# Shaping a minibinder against a ketosteroid isomerase-like protein

The starting design was a helical minibinder of 94 residues, and its target was a ketosteroid isomerase-like protein from Alphaproteobacteria.

Target: MKTSPIRLSFAACSCFLAVSCASLPTNSANEELRLMETSREWSQAAASGDVDAIIRYWADDAVVLMSGLPTFRGKEAIRTYVTESMKLPGFRISWEPVEAHVSASGDMGYLLERTQVTVPGPSGGLETQQFRTVTIWRKQGDGSWRNVVDIATPGAGATQAH

Starting design: MSVKELLEKLKRLLEEYEKSGGDEEKKKQIMEMMKKLVNAVYPNASEEEKQELMAEWIFLLIFAKSNGKDLSAVFKELFSILESVVKDDDDDDD

Folding the sequences together gives this model.
């Protein structure tokens, strides 16, 4: 608890603004925040290099789609991909969710994300590549979220992020 | 040797690799040629072309150490991008 809920101005009934803001989130909005936090935790797990911690975020039937590559289906194929990535000298990956959308039933959602991957470049030295990532998630019976589809496409194209 | 000559040589190596069923010696030759071509093409590529090249470069690096894996699909995709970049950079046929 870094700040008091009483940050509001003294000139008005200050608690009304805080209470009004707190009462706005819907069930879907709460799950959207939870899904975004799940993705941030996943990015932290990837930064640790612990392959088992990374793999836990995928569902057993998950698929990973990347431009120009065969589909990776299931945790074993995905584990191989993740394991080989971590062996590259200077490999780093991180991402941040930008948008979250959860179904009315609350059992499926998707994220639009920015992903950065650092590898040795063709000219030597480390280079960082941007990807736009779409991740599709299924909520489990225990309330946790698992990724079922992971789609990556290079860069942002013609425009900067807005 | 020109970038176009390197591309023609690489195309032949890819055909030989496919016919061999994924021969490991040919895989190494193709990997070396791919690195050479990407390095030659990359500095003059457009920003969008650089992003496409880097995405496939990353996948090539990840799978380069996978003994026994058939890399035909990755090789074909990277070759297609290299071909496209060379054609977009060239408004004449040498």
């Amino acid at each position: 608890m870094k700040t008091s809920p009483i940050r509001l101005s003294f000139a008005a009934c200050s608690c009304f603004l805080a209470v009004s803001c707190a009462s706005l989130p819907t069930n879907s909005a709460n799950e959207e925040l939870r899904l975004m936090e799940t993705s941030r935790e996943w990015s932290q797990a990837a930064a640790s290099g612990d392959v088992d911690a990374i793999i836990r975020y995928w569902a057993d039937d998950a698929v990973v789609l990347m431009s120009g590559l065969p589909t990776f289906r299931g945790k074993e194929a995905i584990r191989t991909y993740v394991t080989e990535s971590m062996k590259l000298p200077g490999f780093r990956i991180s991402w941040e969710p930008v948008e979250a959308h959860v179904s009315a039933s609350g059992d499926m959602g998707y994220l639009l994300e920015r992903t950065q991957v650092t590898v040795p470049g063709p000219s030597g030295g480390l280079e960082t590549q941007q990807f736009r990532t779409v991740t599709i998630w299924r909520k489990q019976g225990d309330g946790s979220w698992r990724n079922v589809v992971d789609i990556a496409t290079p860069g942002a194209g013609a425009t900067q992020a807005h | 040797m020109s970038v176009k000559e390197l591309l023609e040589k690489l195309k032949r190596l890819l055909e030989e690799y496919e016919k061999s069923g994924g021969d490991e010696e040919k895989k190494k030759q193709i990997m070396e040629m791919m690195k050479k071509l990407v390095n030659a093409v990359y500095p003059n590529a457009s920003e969008e072309e650089k992003q496409e090249l880097m995405a496939e470069w990353i996948f090539l690096l990840i799978f380069a150490k996978s003994n026994g894996k058939d890399l035909s699909a990755v090789f074909k995709e990277l070759f297609s991008i290299l071909e496209s970049v060379v054609k977009d950079d060239d408004d004449d046929d040498d």

Every structure and outcome here came from computation, and none from an assay.

Binder helix 3 supplied most of the interface. Its Ala55, Ile58 and Leu61 covered a largely hydrophobic surface including target Leu88, Val119 and Phe131, while its Trp57 hydrogen-bonded to the backbone of target Pro120. Binder helix 2 rested against target Pro122, and helix 4 against target Gly68 and Leu69. Each mutant was made from, and compared with, the incumbent, the best design so far.

## 1. Y42N + I62H

With Y42N + I62H, the design was predicted to bind far more loosely. Binder Tyr42 had lain against target Pro122 and hydrogen-bonded to target Glu127, while binder Ile62 had met the target helix at Tyr81, Glu84 and Ser85. The mutant could not be placed reliably. Both mutations plausibly sacrificed packing, but neither was isolated.

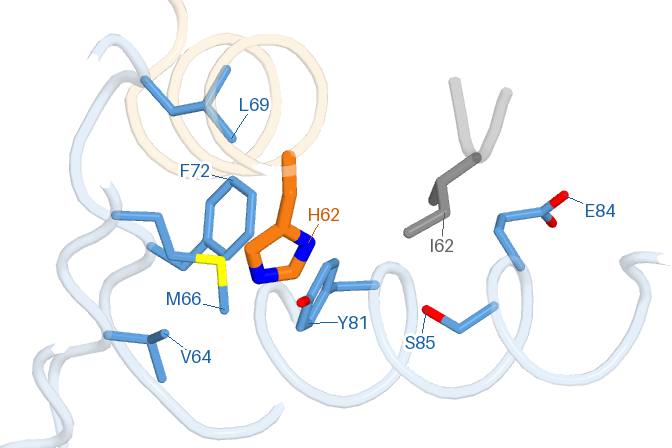
I62H laid onto the incumbent's pose, with the old side chain gray, the new one orange, and target residues including Tyr81, Glu84 and Ser85 blue. In every panel, a dashed line is a polar contact in that particular model; some don't hold up in repeat predictions, and the text doesn't count them.

## 2. F63I

The F63I mutant looked like a large step backward in predicted binding. Phe63, in binder helix 3, had packed against target Phe72, and no dependable pose emerged after the swap. Isoleucine is also hydrophobic, so the trouble may have been its shape, which branches close to the backbone.

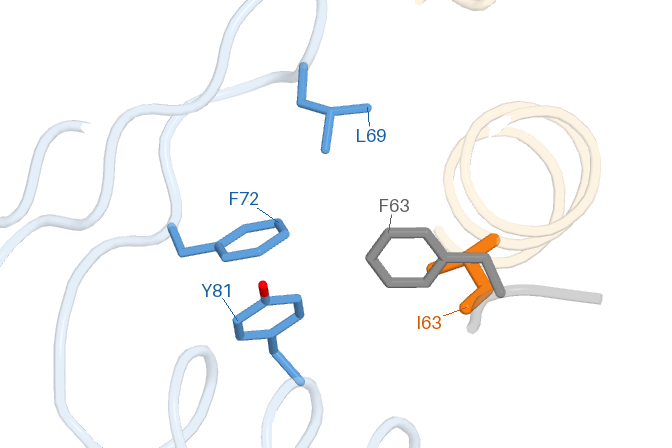
F63I laid onto the incumbent's pose beside target Leu69, Phe72 and Tyr81.

## 3. Q51D

Q51D greatly diminished modelled binding. Gln51, in binder helix 3, had only grazed target Gln129 and the stretch from Pro154 to Ala156, yet the mutant had no convincing placement. Aspartate is shorter, charged and less favorable in helices, any of which might have mattered.

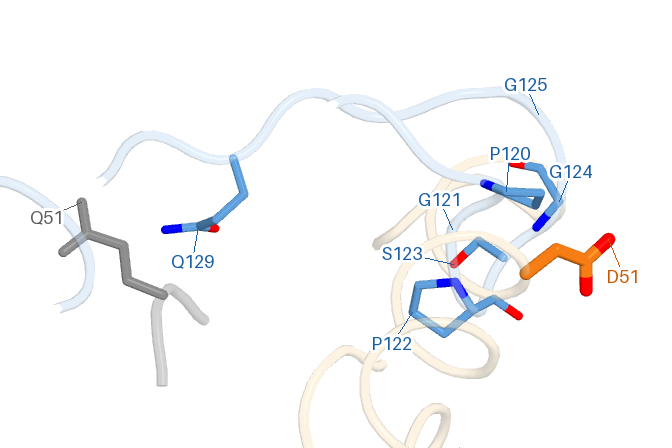
Q51D laid onto the incumbent's pose, with target Pro122 and Gln129.

## 4. E48P + F63H + K65N

Predicted engagement faded sharply with E48P + F63H + K65N. In the binder, Glu48 had lacked a steady partner, Phe63 had met target Phe72, and loop residue Lys65 had brushed target Glu84. The new pose was uncertain. Proline may have disturbed helix 3, or histidine may have been too polar for its surroundings.

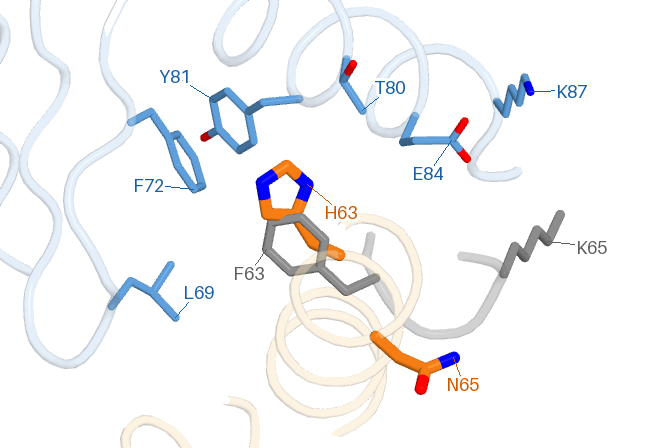
F63H + K65N laid onto the incumbent's pose near target Phe72, Tyr81 and Glu84.

## 5. F59N

F59N was computed to be a stronger binder than the incumbent. Phe59, in binder helix 3, had packed against target Met66 and Leu69. Asparagine kept the Leu69 contact and hydrogen-bonded to the backbone of target Ser67, suggesting that a small polar group suited this loop better than a bulky ring. F59N was carried forward.

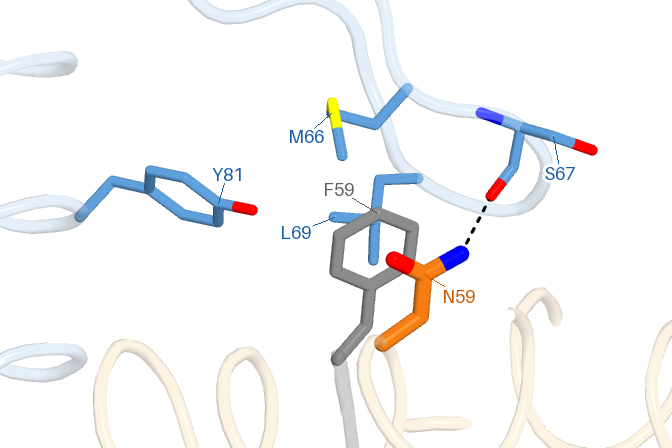
F59N beside target Met66, Ser67, Leu69 and Tyr81.

## 6. K19A + K65N

With K19A + K65N, the design was predicted to bind more tightly. Position 19, in binder helix 1, made no steady target contact before or after. Binder Asn65 brushed target Glu84, as lysine had, and also Leu88, while binder Met54 lost its packing against target Pro122. These contacts did not explain the gain. Both mutations were kept.

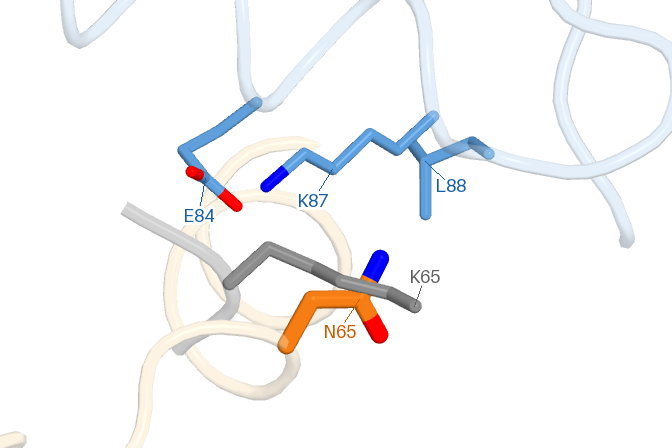
K65N near target Glu84, Lys87 and Leu88.

## 7. E48S + S66K

The E48S + S66K mutant looked like a major setback in modelled binding. Binder Glu48 had held no steady contact, and binder loop residue Ser66 had only skimmed target Glu84. No reliable pose remained, and such faint contacts offered no explanation.

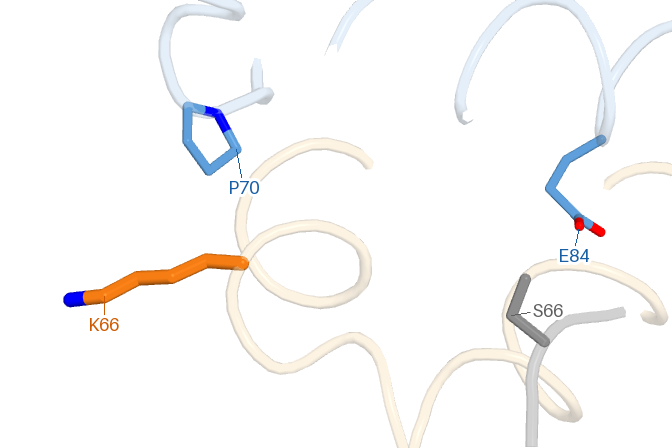
S66K laid onto the incumbent's pose, with target Pro70 and Glu84.

## 8. Y42R

Y42R severely diminished predicted binding. Tyr42, in binder helix 2, by now touched target Glu127 only lightly. Arginine could in principle pair with that glutamate, but the mutant had no trustworthy placement, so a nearby opposite charge was apparently not enough.

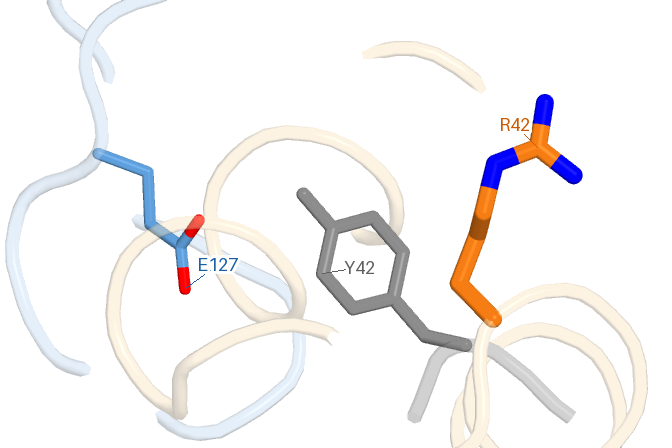
Y42R laid onto the incumbent's pose beside target Glu127.

## 9. L61I + I62L

Computed engagement faded with L61I + I62L. Binder Leu61 had reached target Leu88, Val119 and Pro120, whereas isoleucine kept only Leu88. Binder position 62 left target Tyr81, Glu84 and Ser85 for Phe91 and Val119. Other helix 3 contacts shifted too, with binder Ala55 losing target Phe131. Since these side chains are isomers, shape probably made the difference.

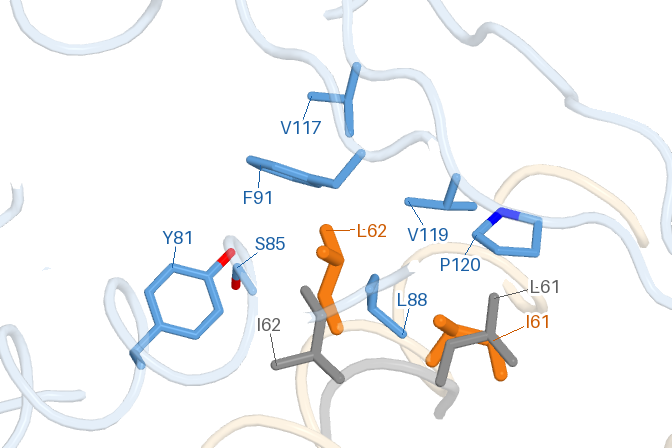
L61I + I62L among target Tyr81, Leu88, Phe91 and Val119.

## 10. V74S + E77N

V74S + E77N was predicted to be a weaker binder than the incumbent. In binder helix 4, Val74 had rested on target Leu69 and Glu77 on target Gly68. Now binder Ser74 formed a backbone-to-backbone hydrogen bond with target Gly68, and binder Asn77 hydrogen-bonded to target Ser67. These bonds apparently did not repay the lost packing, which included that of binder Ile62 against target Glu84.

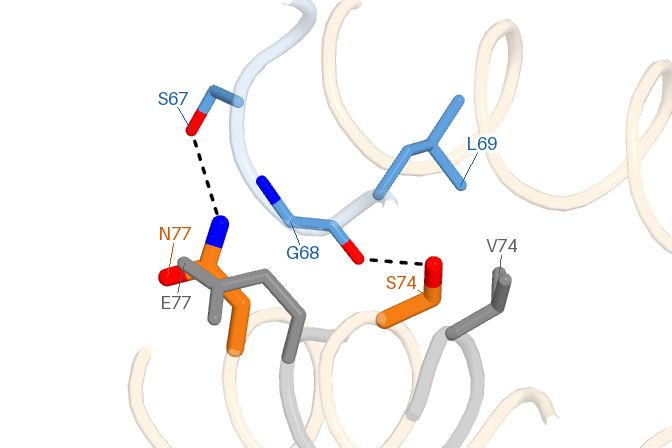
V74S + E77N beside target Ser67, Gly68 and Leu69.

## 11. K50F + E77V

With K50F + E77V, the design was expected to bind much more loosely. Lys50, in binder helix 3, had grazed target Gln129, and binder Glu77 had lain against target Gly68. The mutant's placement was unresolved. Hydrophobic groups may have been unwelcome at these peripheral sites, but the contacts gave no clear cause.

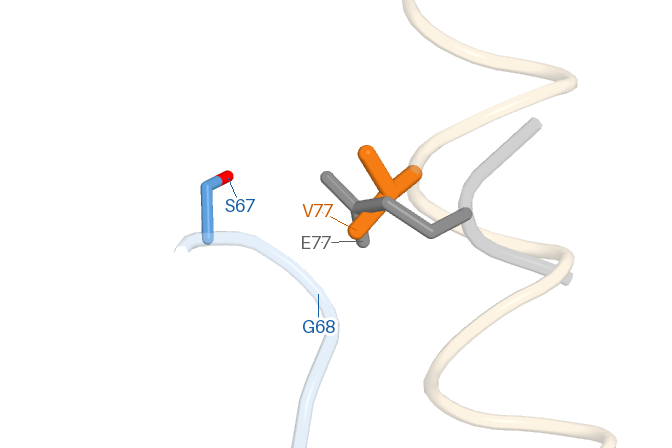
E77V laid onto the incumbent's pose near target Ser67 and Gly68.

## 12. V38I + F63L + D70L

The V38I + F63L + D70L mutant looked like a large improvement in predicted binding. Ile38, in binder helix 2, met target Pro122 as valine had. Binder Phe63 had by now contacted target Leu69, Phe72 and Tyr81, and leucine kept only Tyr81. In binder helix 4, Leu70 reached target Pro70 and Phe72, where aspartate had made no steady contact.

Binder Asn59 also traded its hydrogen bond from target Ser67 to Tyr81, and binder Met54 gained target Pro122 and Glu127. The two leucines may have covered the aromatic patch better together, though no mutation could be credited alone. All three were carried forward.

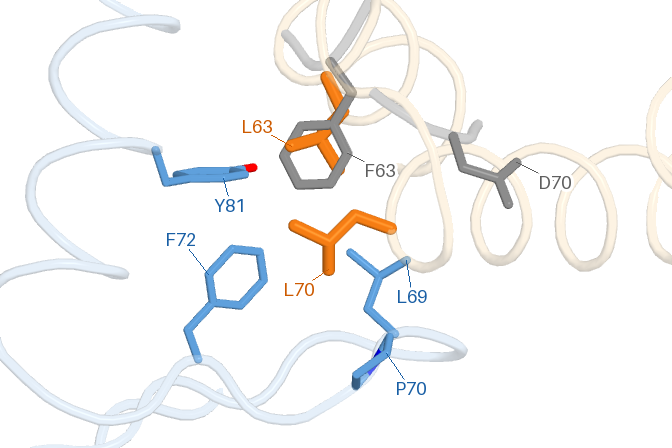
F63L + D70L with target Leu69, Pro70, Phe72 and Tyr81.

## 13. S80K

S80K left computed binding essentially unaffected. Neither side chain at this site in binder helix 4 held a steady target contact, which probably explained the tolerance. Target Leu69 exchanged binder Val74 for binder Leu63 as a partner. The mutation was not kept.

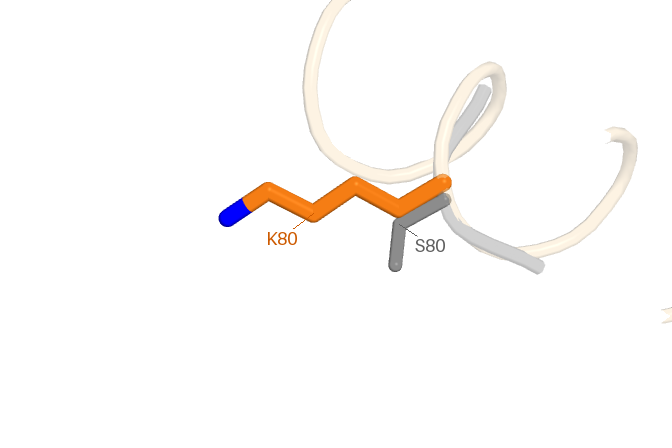
S80K, with no target residue near enough to draw.

## 14. I38W + I62Y + V74W

Modelled engagement weakened with I38W + I62Y + V74W. Binder Trp38 still met target Pro122. Binder Tyr62 kept target Tyr81 and Glu84, lost Ser85, and added Leu69 and Phe72. Binder Trp74 gave up target Leu69 and merely brushed Gly68. Among other shifts, binder Asn59 returned from target Tyr81 to Ser67, and binder Leu61 lost target Pro120. The larger rings may have crowded the interface.

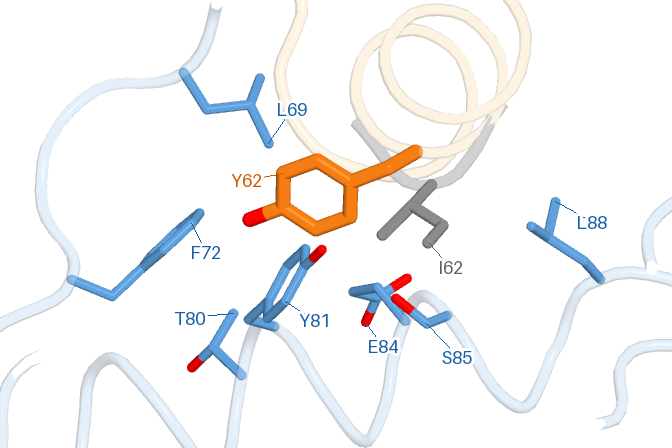
I62Y among target Leu69, Phe72, Tyr81 and Glu84.

## 15. K35R

K35R was predicted to bind about as well as the incumbent. Lys35, in binder helix 2, had packed against target Pro122, and arginine added a hydrogen bond to that residue's backbone while keeping the packing. Competition from water may have left the bond worth little. The incumbent stayed.

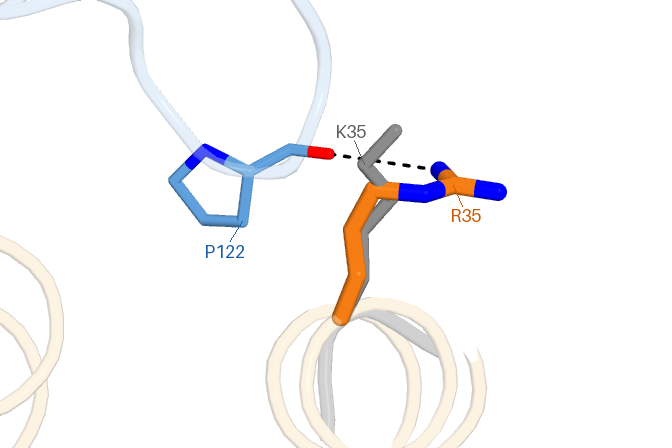
K35R beside target Pro122.

## 16. N39A + Q51H + L70P

With N39A + Q51H + L70P, the design was predicted to bind more loosely. Binder Asn39 had packed against target Pro122 and Ser123 and hydrogen-bonded to the Pro122 backbone, all of which alanine lost. Binder His51 kept target Pro154 and Gly155 but lacked glutamine's hydrogen bond to target Gln129. Binder Pro70 kept target Phe72 but lost target Pro70. Any of these losses could have contributed.

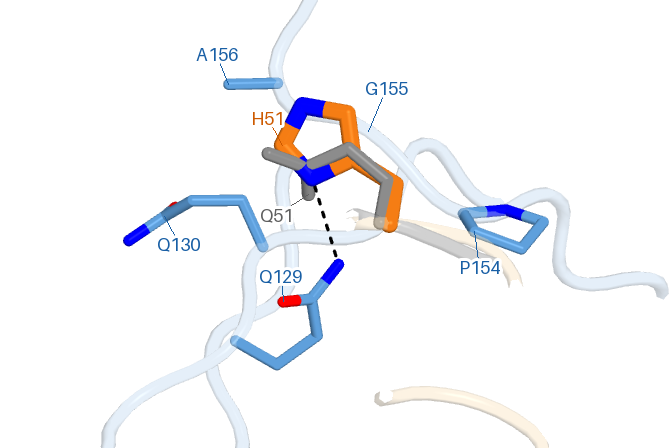
Q51H near target Gln129, Pro154 and Gly155.

## The final design and what the target wants

The best design was mutant 12, carrying K19A + V38I + F59N + F63L + K65N + D70L. It was predicted to bind far better than the start, with a confidently modelled interface.

Final design: MSVKELLEKLKRLLEEYEASGGDEEKKKQIMEMMKKLINAVYPNASEEEKQELMAEWINLLILANSNGKLLSAVFKELFSILESVVKDDDDDDD

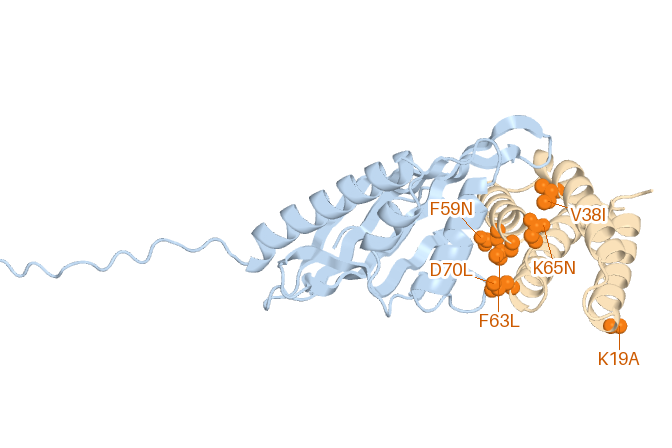
The final complex, with the target pale blue, the binder pale orange, and side chains that differ from the start as orange spheres.

The predictions favored an interface centered on binder helix 3, with Ala55, Ile58 and Leu61 presenting aliphatic groups to the surface around target Leu88, Val119 and Phe131. Binder Ile62 and Leu63 met target Tyr81, while binder Leu70 and Val74 extended the hydrophobic cover over target Leu69, Pro70 and Phe72. Binder Ile38, Met54 and Trp57 gathered nonpolar surface around target Pro122.

Neutral amides supplied hydrogen bonds in the favored design: binder Asn39 to the backbone of target Pro122, Gln51 to target Gln129, and Asn59 to target Tyr81. F59N was the only gain traced to a single mutation.

In the binder, the predictions disfavored arginine at 42, aspartate at 51 and isoleucine at 63. As combinations, they also disfavored swapping the isomers at 61 and 62, placing large aromatics at 38, 62 and 74, and trading packing for hydrogen bonds at 74 and 77.